A helical minibinder against an exosome subunit from Methanopyri

The surface this binder covers on the Methanopyri exosome subunit runs from a helical stretch, through an acidic loop, onto a strand. Methionine, leucine, isoleucine and phenylalanine side chains form a nonpolar patch, with charged groups around it.

Target sequence: MSRVPVNRITARVIAHATEDETKVMKALRTVLGDVLDEDDVNIEFMYAEGHHGNPITIIQVDLDKNKHLRKVLEHWEKNLPEEEREHMWEDIERRIDDKGNLYLRFDKQRAYMGELRLSEADDVIRVKVNLESYPASREGGMRTLKKLDAFSSEG

Starting binder, 88 residues: GEEEEEEEEDEEELLLEEQQQQSRNEIIIIRALLKRVSPIRNRKKKKKAMDALYERIEKRMKVENLTEKQRKELEKIKKELEEERRSS

Co-folded model of the target and the binder:
Amino acid sequence: MSRVPVNRITARVIAHATEDETKVMKALRTVLGDVLDEDDVNIEFMYAEGHHGNPITIIQVDLDKNKHLRKVLEHWEKNLPEEEREHMWEDIERRIDDKGNLYLRFDKQRAYMGELRLSEADDVIRVKVNLESYPASREGGMRTLKKLDAFSSEG
Amino acid sequence: GEEEEEEEEDEEELLLEEQQQQSRNEIIIIRALLKRVSPIRNRKKKKKAMDALYERIEKRMKVENLTEKQRKELEKIKKELEEERRSS
Repeated sequence: MSRVPVNRITARVIAHATEDETKVMKALRTVLGDVLDEDDVNIEFMYAEGHHGNPITIIQVDLDKNKHLRKVLEHWEKNLPEEEREHMWEDIERRIDDKGNLYLRFDKQRAYMGELRLSEADDVIRVKVNLESYPASREGGMRTLKKLDAFSSEG
Repeated sequence: GEEEEEEEEDEEELLLEEQQQQSRNEIIIIRALLKRVSPIRNRKKKKKAMDALYERIEKRMKVENLTEKQRKELEKIKKELEEERRSS
């Protein structure tokens, strides 16, 4: 089983007090795929207060095992539309930090409907991808990102 | 015609898949809730949490199109919850 050039994927989404957590999980599944069904995947539910004291649930998934990372990358390779890949590359400078982390924000409501769409809204599924590079850097992360079939664009 | 029958079967298959996915998502939530029961130190709060989780499991077990794998997973979680109750 070959190593993927990604060290970690973290996904985070907020379930507001008025939302059905099962529907929020459906949205998260659109983004991450069937990796959520693996017995050794850690899914954290944290109960907190949002702005104005309203209760929220923060759902976080943290993946660092190669088999899990591969499943997510394969999920994106299959399901991330070319148009969204183009949108990611158009704004790439603001999506990669100086340690090689890629930040993606997916529209939560579209994800509930089964659609992967990048979004600038506040109510998003936030994904952080630690791209492998040595030393950790923006330039190294960019080189790694260009190697990933999940984010290739033909058009 | 045959094309209409294929489309109708595709719609039924899609509905079944969505129902089974909904159960998988609920089982994930139930499993996460079970992990949070054990560290509750207040006996009254812990009992309330266990009772609520037990009801949620029983409700999910009654859902249509639950697969045998999903039923077995829910039974496993229920047994773990019962063991937690006996040790508290």

All structures here are computed, and each effect comes from comparing predicted interfaces, with nothing measured at the bench.

The binder initially docks through its first helix. Its Ile28, Ile29 and Ala32 cover the nonpolar patch, while Glu18, Gln21, Arg24, Asn25, Glu26 and Arg36 make the surrounding contacts. Each variant is compared with its parent, the best design up to that point.

Once binder leucine 33 is changed to lysine, the binder is predicted to grip the target far more tightly. The leucine only grazes target Tyr47, whereas lysine hydrogen-bonds to it and forms a salt bridge with target Glu21. Arg56, on the binder's second helix, also pairs with Glu21. This polar edge apparently suits a long, positive side chain, and Lys33 is carried forward.

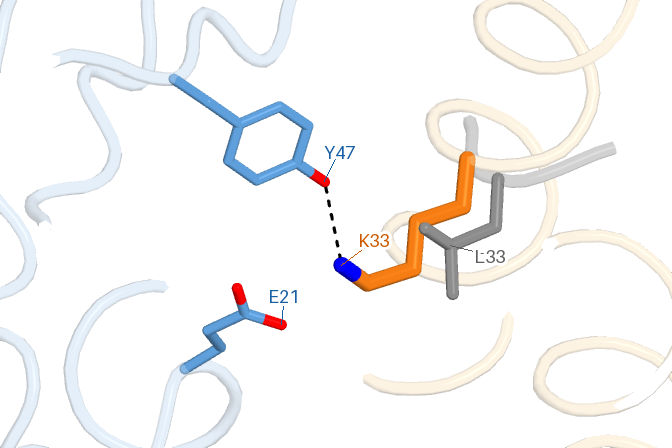
Leucine 33 to lysine beside target Glu21 and Tyr47, with the old side chain gray, the new one orange and target residues blue. Each close-up shows one of several predicted models, with close polar atoms joined by dashes; the description keeps to bonds found in a majority of the models.

Changing binder isoleucine 29 to aspartate registers as a large predicted loss of affinity. The isoleucine lies against target Glu21, Thr22, Met25 and Phe45, and with aspartate the binder cannot be placed reliably. Burying a carboxylate against nonpolar side chains, next to a glutamate, is the likely cost.

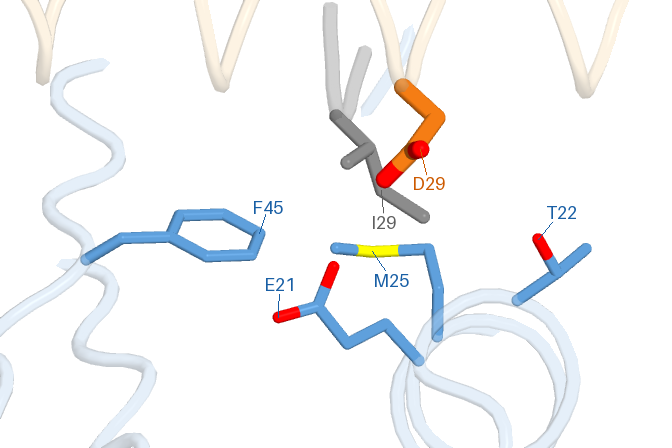
Isoleucine 29 to aspartate, laid onto the parent's pose, with target Glu21, Thr22, Met25 and Phe45.

With binder arginine 24 changed to leucine, modelled affinity seems lower than the parent's. The arginine forms a salt bridge with target Asp37 despite sitting near the positive Arg29, while leucine hardly reaches either. The bridge is presumably worth more than relief from the repulsion.

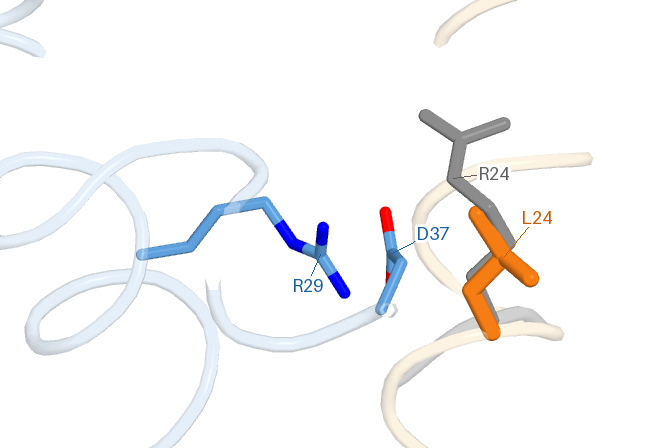
Arginine 24 to leucine, with target Arg29 and Asp37.

For binder isoleucine 28 to valine, the prediction reads as better binding. Valine keeps the packing against target Met25 and Leu36. Nearby, binder Ala32 gains contact with target Ile43, and binder Arg24 settles against target Arg29 and bridges to Asp34, although binder Gln21 leaves Arg29. Trimming one carbon may let the helix seat more comfortably. This variant becomes the parent.

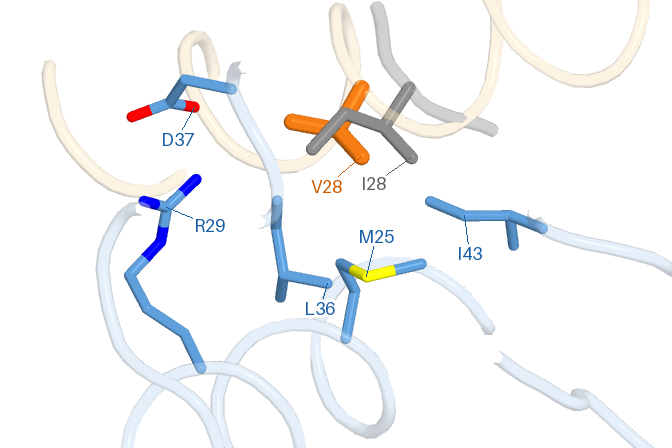
Isoleucine 28 to valine, with target Met25, Arg29, Leu36, Asp37 and Ile43.

Changing binder asparagine 25 to tryptophan is expected to reduce affinity sharply. The asparagine rests on target Met25 and hydrogen-bonds to Arg29. Tryptophan contacts both, plus Leu36, but the hydrogen bond goes and the binder shifts. Its Arg24 loses target Arg29 and Asp34, and its Glu26 loses a hydrogen bond to target Thr22. The ring looks too bulky for this spot.

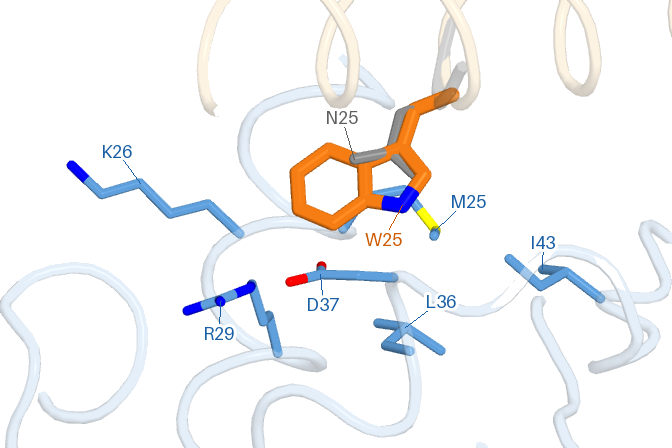
Asparagine 25 to tryptophan, with the parent laid onto the new pose, beside target Met25, Lys26, Arg29, Leu36, Asp37 and Ile43.

Once binder asparagine 25 is changed to glutamate, the computed grip is far looser than the parent's. Glutamate replaces the hydrogen bond to target Arg29 with a salt bridge and touches Thr22 and Lys26 as well as Met25. These attractive-looking contacts do not explain the loss, though the longer side chain may fit poorly.

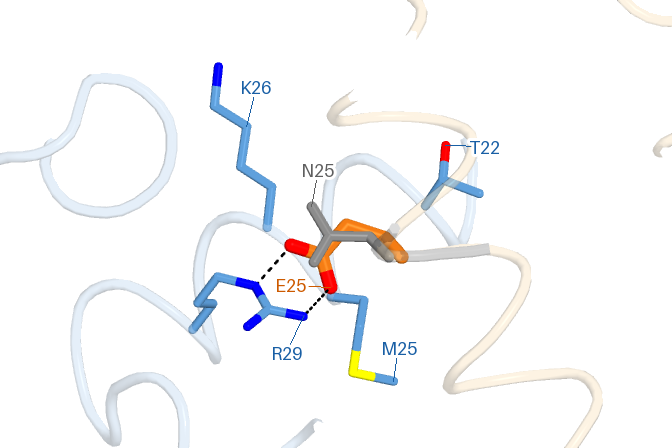
Asparagine 25 to glutamate, with target Thr22, Met25, Lys26 and Arg29.

Binder asparagine 25 to glutamine comes up as a large predicted drop in affinity. No dependable pose emerges, so the fate of the contacts with target Met25 and Arg29 is unknown. Since glutamine keeps the amide and adds just one methylene, length is probably what matters.

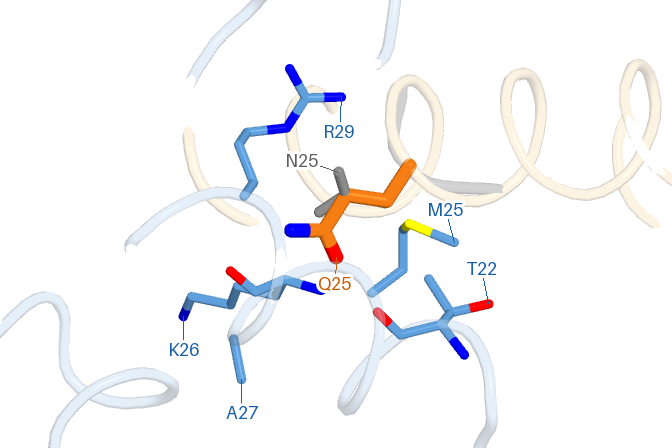
Asparagine 25 to glutamine, laid onto the parent's pose, with target Thr22, Met25, Lys26, Ala27 and Arg29.

With binder glutamate 18 changed to arginine, computed affinity appears much lower. The glutamate pairs with target Lys26, and the variant's docking is uncertain. Reversing the charge plausibly turns that attraction into repulsion.

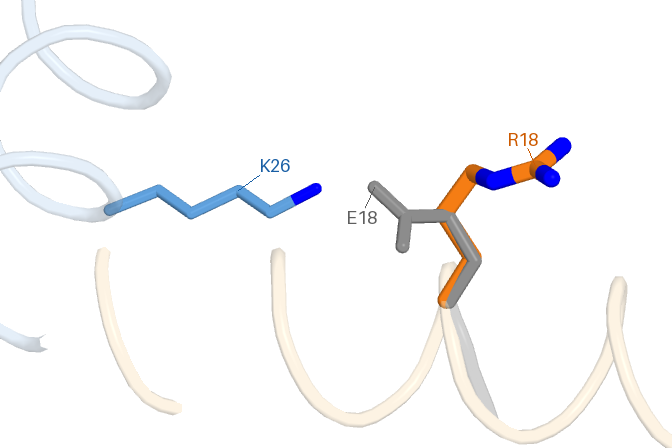
Glutamate 18 to arginine, laid onto the parent's pose, with target Lys26.

Binder glutamate 26 to glutamine makes for far worse predicted binding. The glutamate hydrogen-bonds to target Thr22, whereas the variant has no trustworthy placement. Glutamine can form hydrogen bonds too, so the contact alone does not account for this; the negative charge may matter.

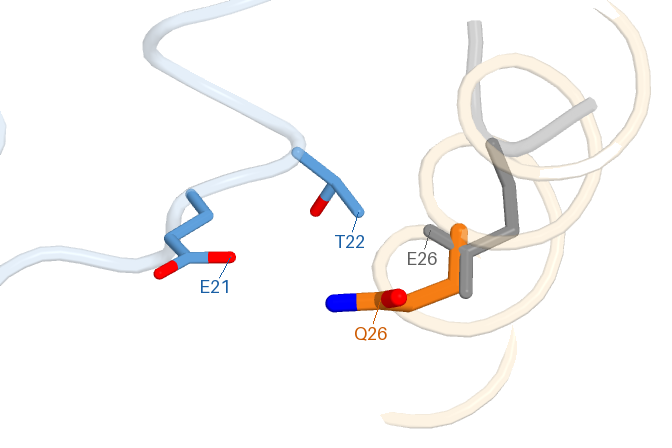
Glutamate 26 to glutamine, with target Glu21 and Thr22.

Changing binder arginine 31 to tyrosine is predicted to cut affinity heavily. The arginine forms a salt bridge with Asp39 in the target's acidic loop, which tyrosine merely brushes. Binder Lys35 also loses its hydrogen bond to the Asp39 backbone, and binder Arg24 comes off target Arg29. The charge pair seems to steady neighboring contacts.

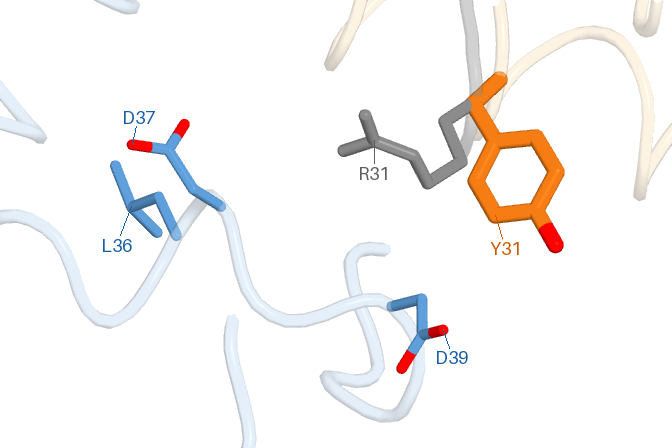
Arginine 31 to tyrosine, with target Leu36, Asp37 and Asp39.

Once binder arginine 36 is changed to glutamine, the binder is expected to hold the target more tightly. In the current parent, the arginine hydrogen-bonds to target Asn42 and the Ile43 backbone and pairs with Glu44. Glutamine instead lies against Glu44 and Phe45 and hydrogen-bonds to the Phe45 backbone. A compact amide may fit the strand well enough to outweigh the lost salt bridge. Gln36 joins Lys33 and Val28 in the parent.

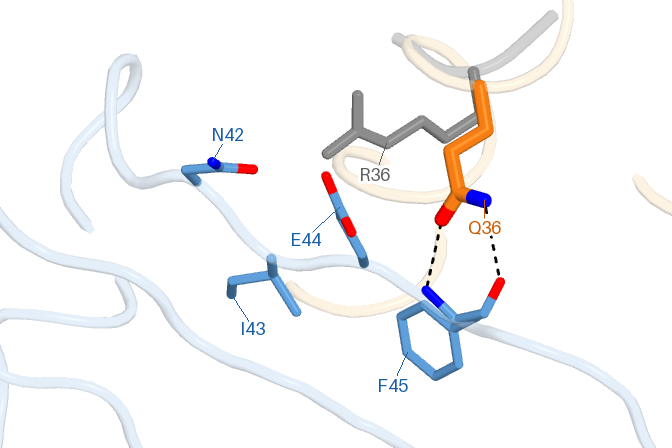
Arginine 36 to glutamine, with target Asn42, Ile43, Glu44 and Phe45.

Binder glutamate 2 to asparagine registers as roughly neutral for predicted affinity. At the start of the first helix, neither side chain makes lasting contact with the target, and the change is not kept.

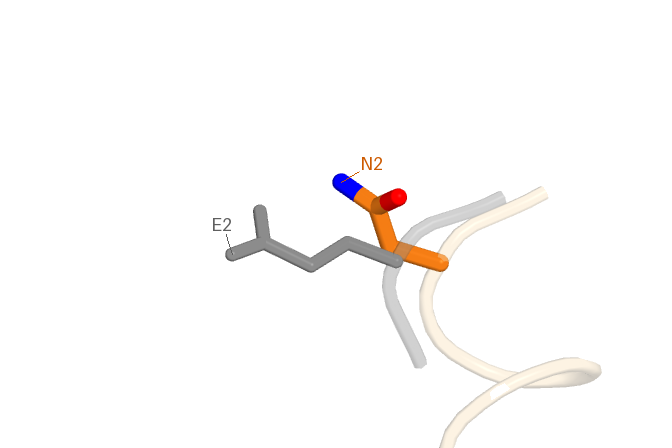
Glutamate 2 to asparagine, with no target residue near enough to draw.

With binder glutamate 26 changed to lysine, modelled affinity looks far lower. Lysine still touches target Thr22 but loses the hydrogen bond, and binder Arg24 parts from target Arg29 and Asp34. Together with the glutamine result, this suggests a preference for a carboxylate, a strong acceptor for the threonine hydroxyl.

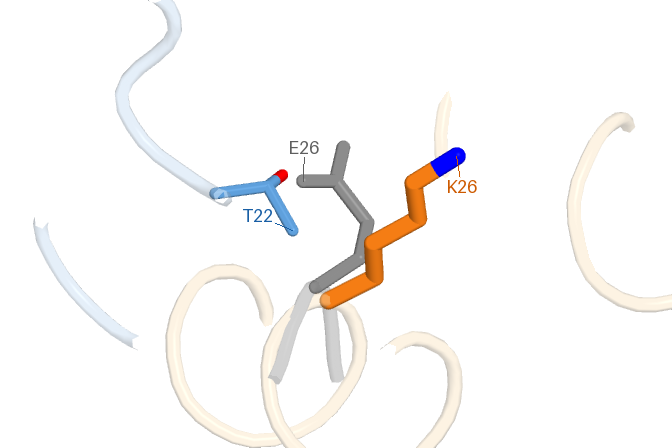
Glutamate 26 to lysine, with target Thr22.

Binder asparagine 25 to glutamate, now in the parent carrying Gln36, gives worse computed binding. The hydrogen bond to target Arg29 again becomes a salt bridge, with added packing against Thr22 and Lys26. This time binder Glu26 trades its hydrogen bond to target Thr22 for simple contact, consistent with a longer residue disturbing its neighbor.

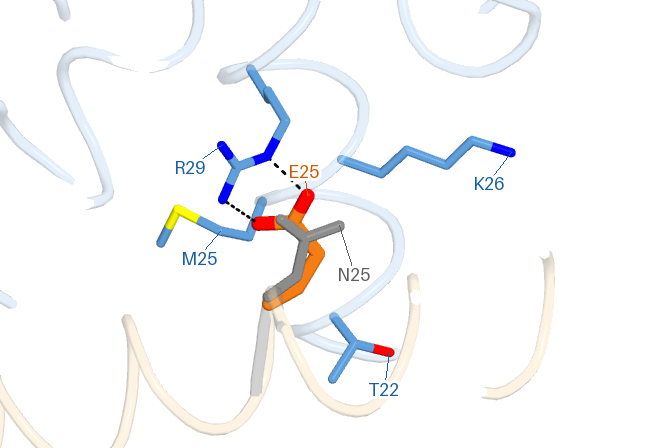
Asparagine 25 to glutamate, beside target Thr22, Met25, Lys26 and Arg29.

Changing binder glycine 1 to serine is not expected to alter affinity appreciably. Neither residue engages the target steadily from this terminal loop, so the parent stands.

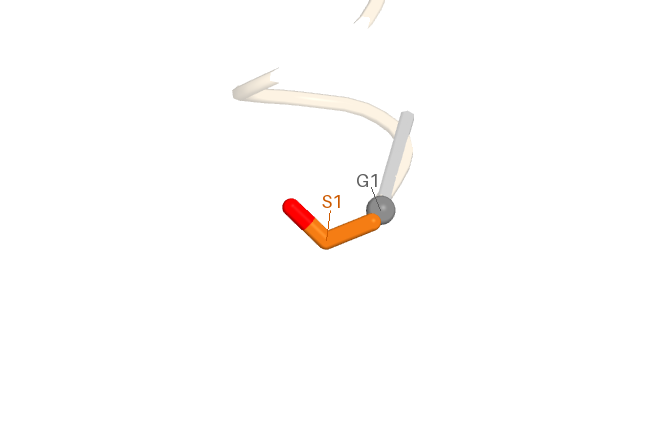
Glycine 1 to serine, with no target residue close enough to show.

The best design overall combines leucine 33 to lysine, isoleucine 28 to valine and arginine 36 to glutamine. Its interface is modelled with confidence, and it is predicted to bind far better than the starting design.

Final sequence: GEEEEEEEEDEEELLLEEQQQQSRNEIVIIRAKLKQVSPIRNRKKKKKAMDALYERIEKRMKVENLTEKQRKELEKIKKELEEERRSS

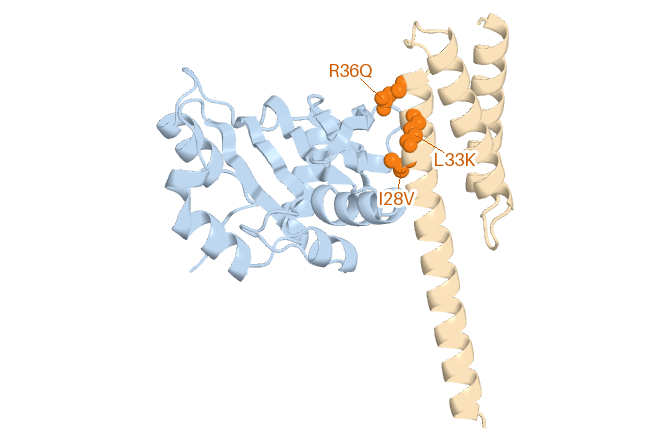
The whole final complex, with the target pale blue, the binder pale orange and side chains that differ from the start as orange spheres.

Against this target, the predictions favor a helix with a compact nonpolar center: binder Val28, Ile29 and Ala32 over target Met25, Leu36, Ile43 and Phe45. Beside it they prefer a short asparagine at binder position 25 for target Arg29, glutamate at 26 for target Thr22, and glutamine at 36 for the strand backbone. Positive side chains suit the acidic rim, with binder Arg24 facing target Asp34 and Asp37, Arg31 facing Asp39, and Lys33 and Arg56 facing Glu21. On the binder, the predictions argue against aspartate at 29, longer side chains at 25, giving up the negative charge at 26, reversing it at 18, and replacing the arginine at 24 or 31 with an uncharged residue.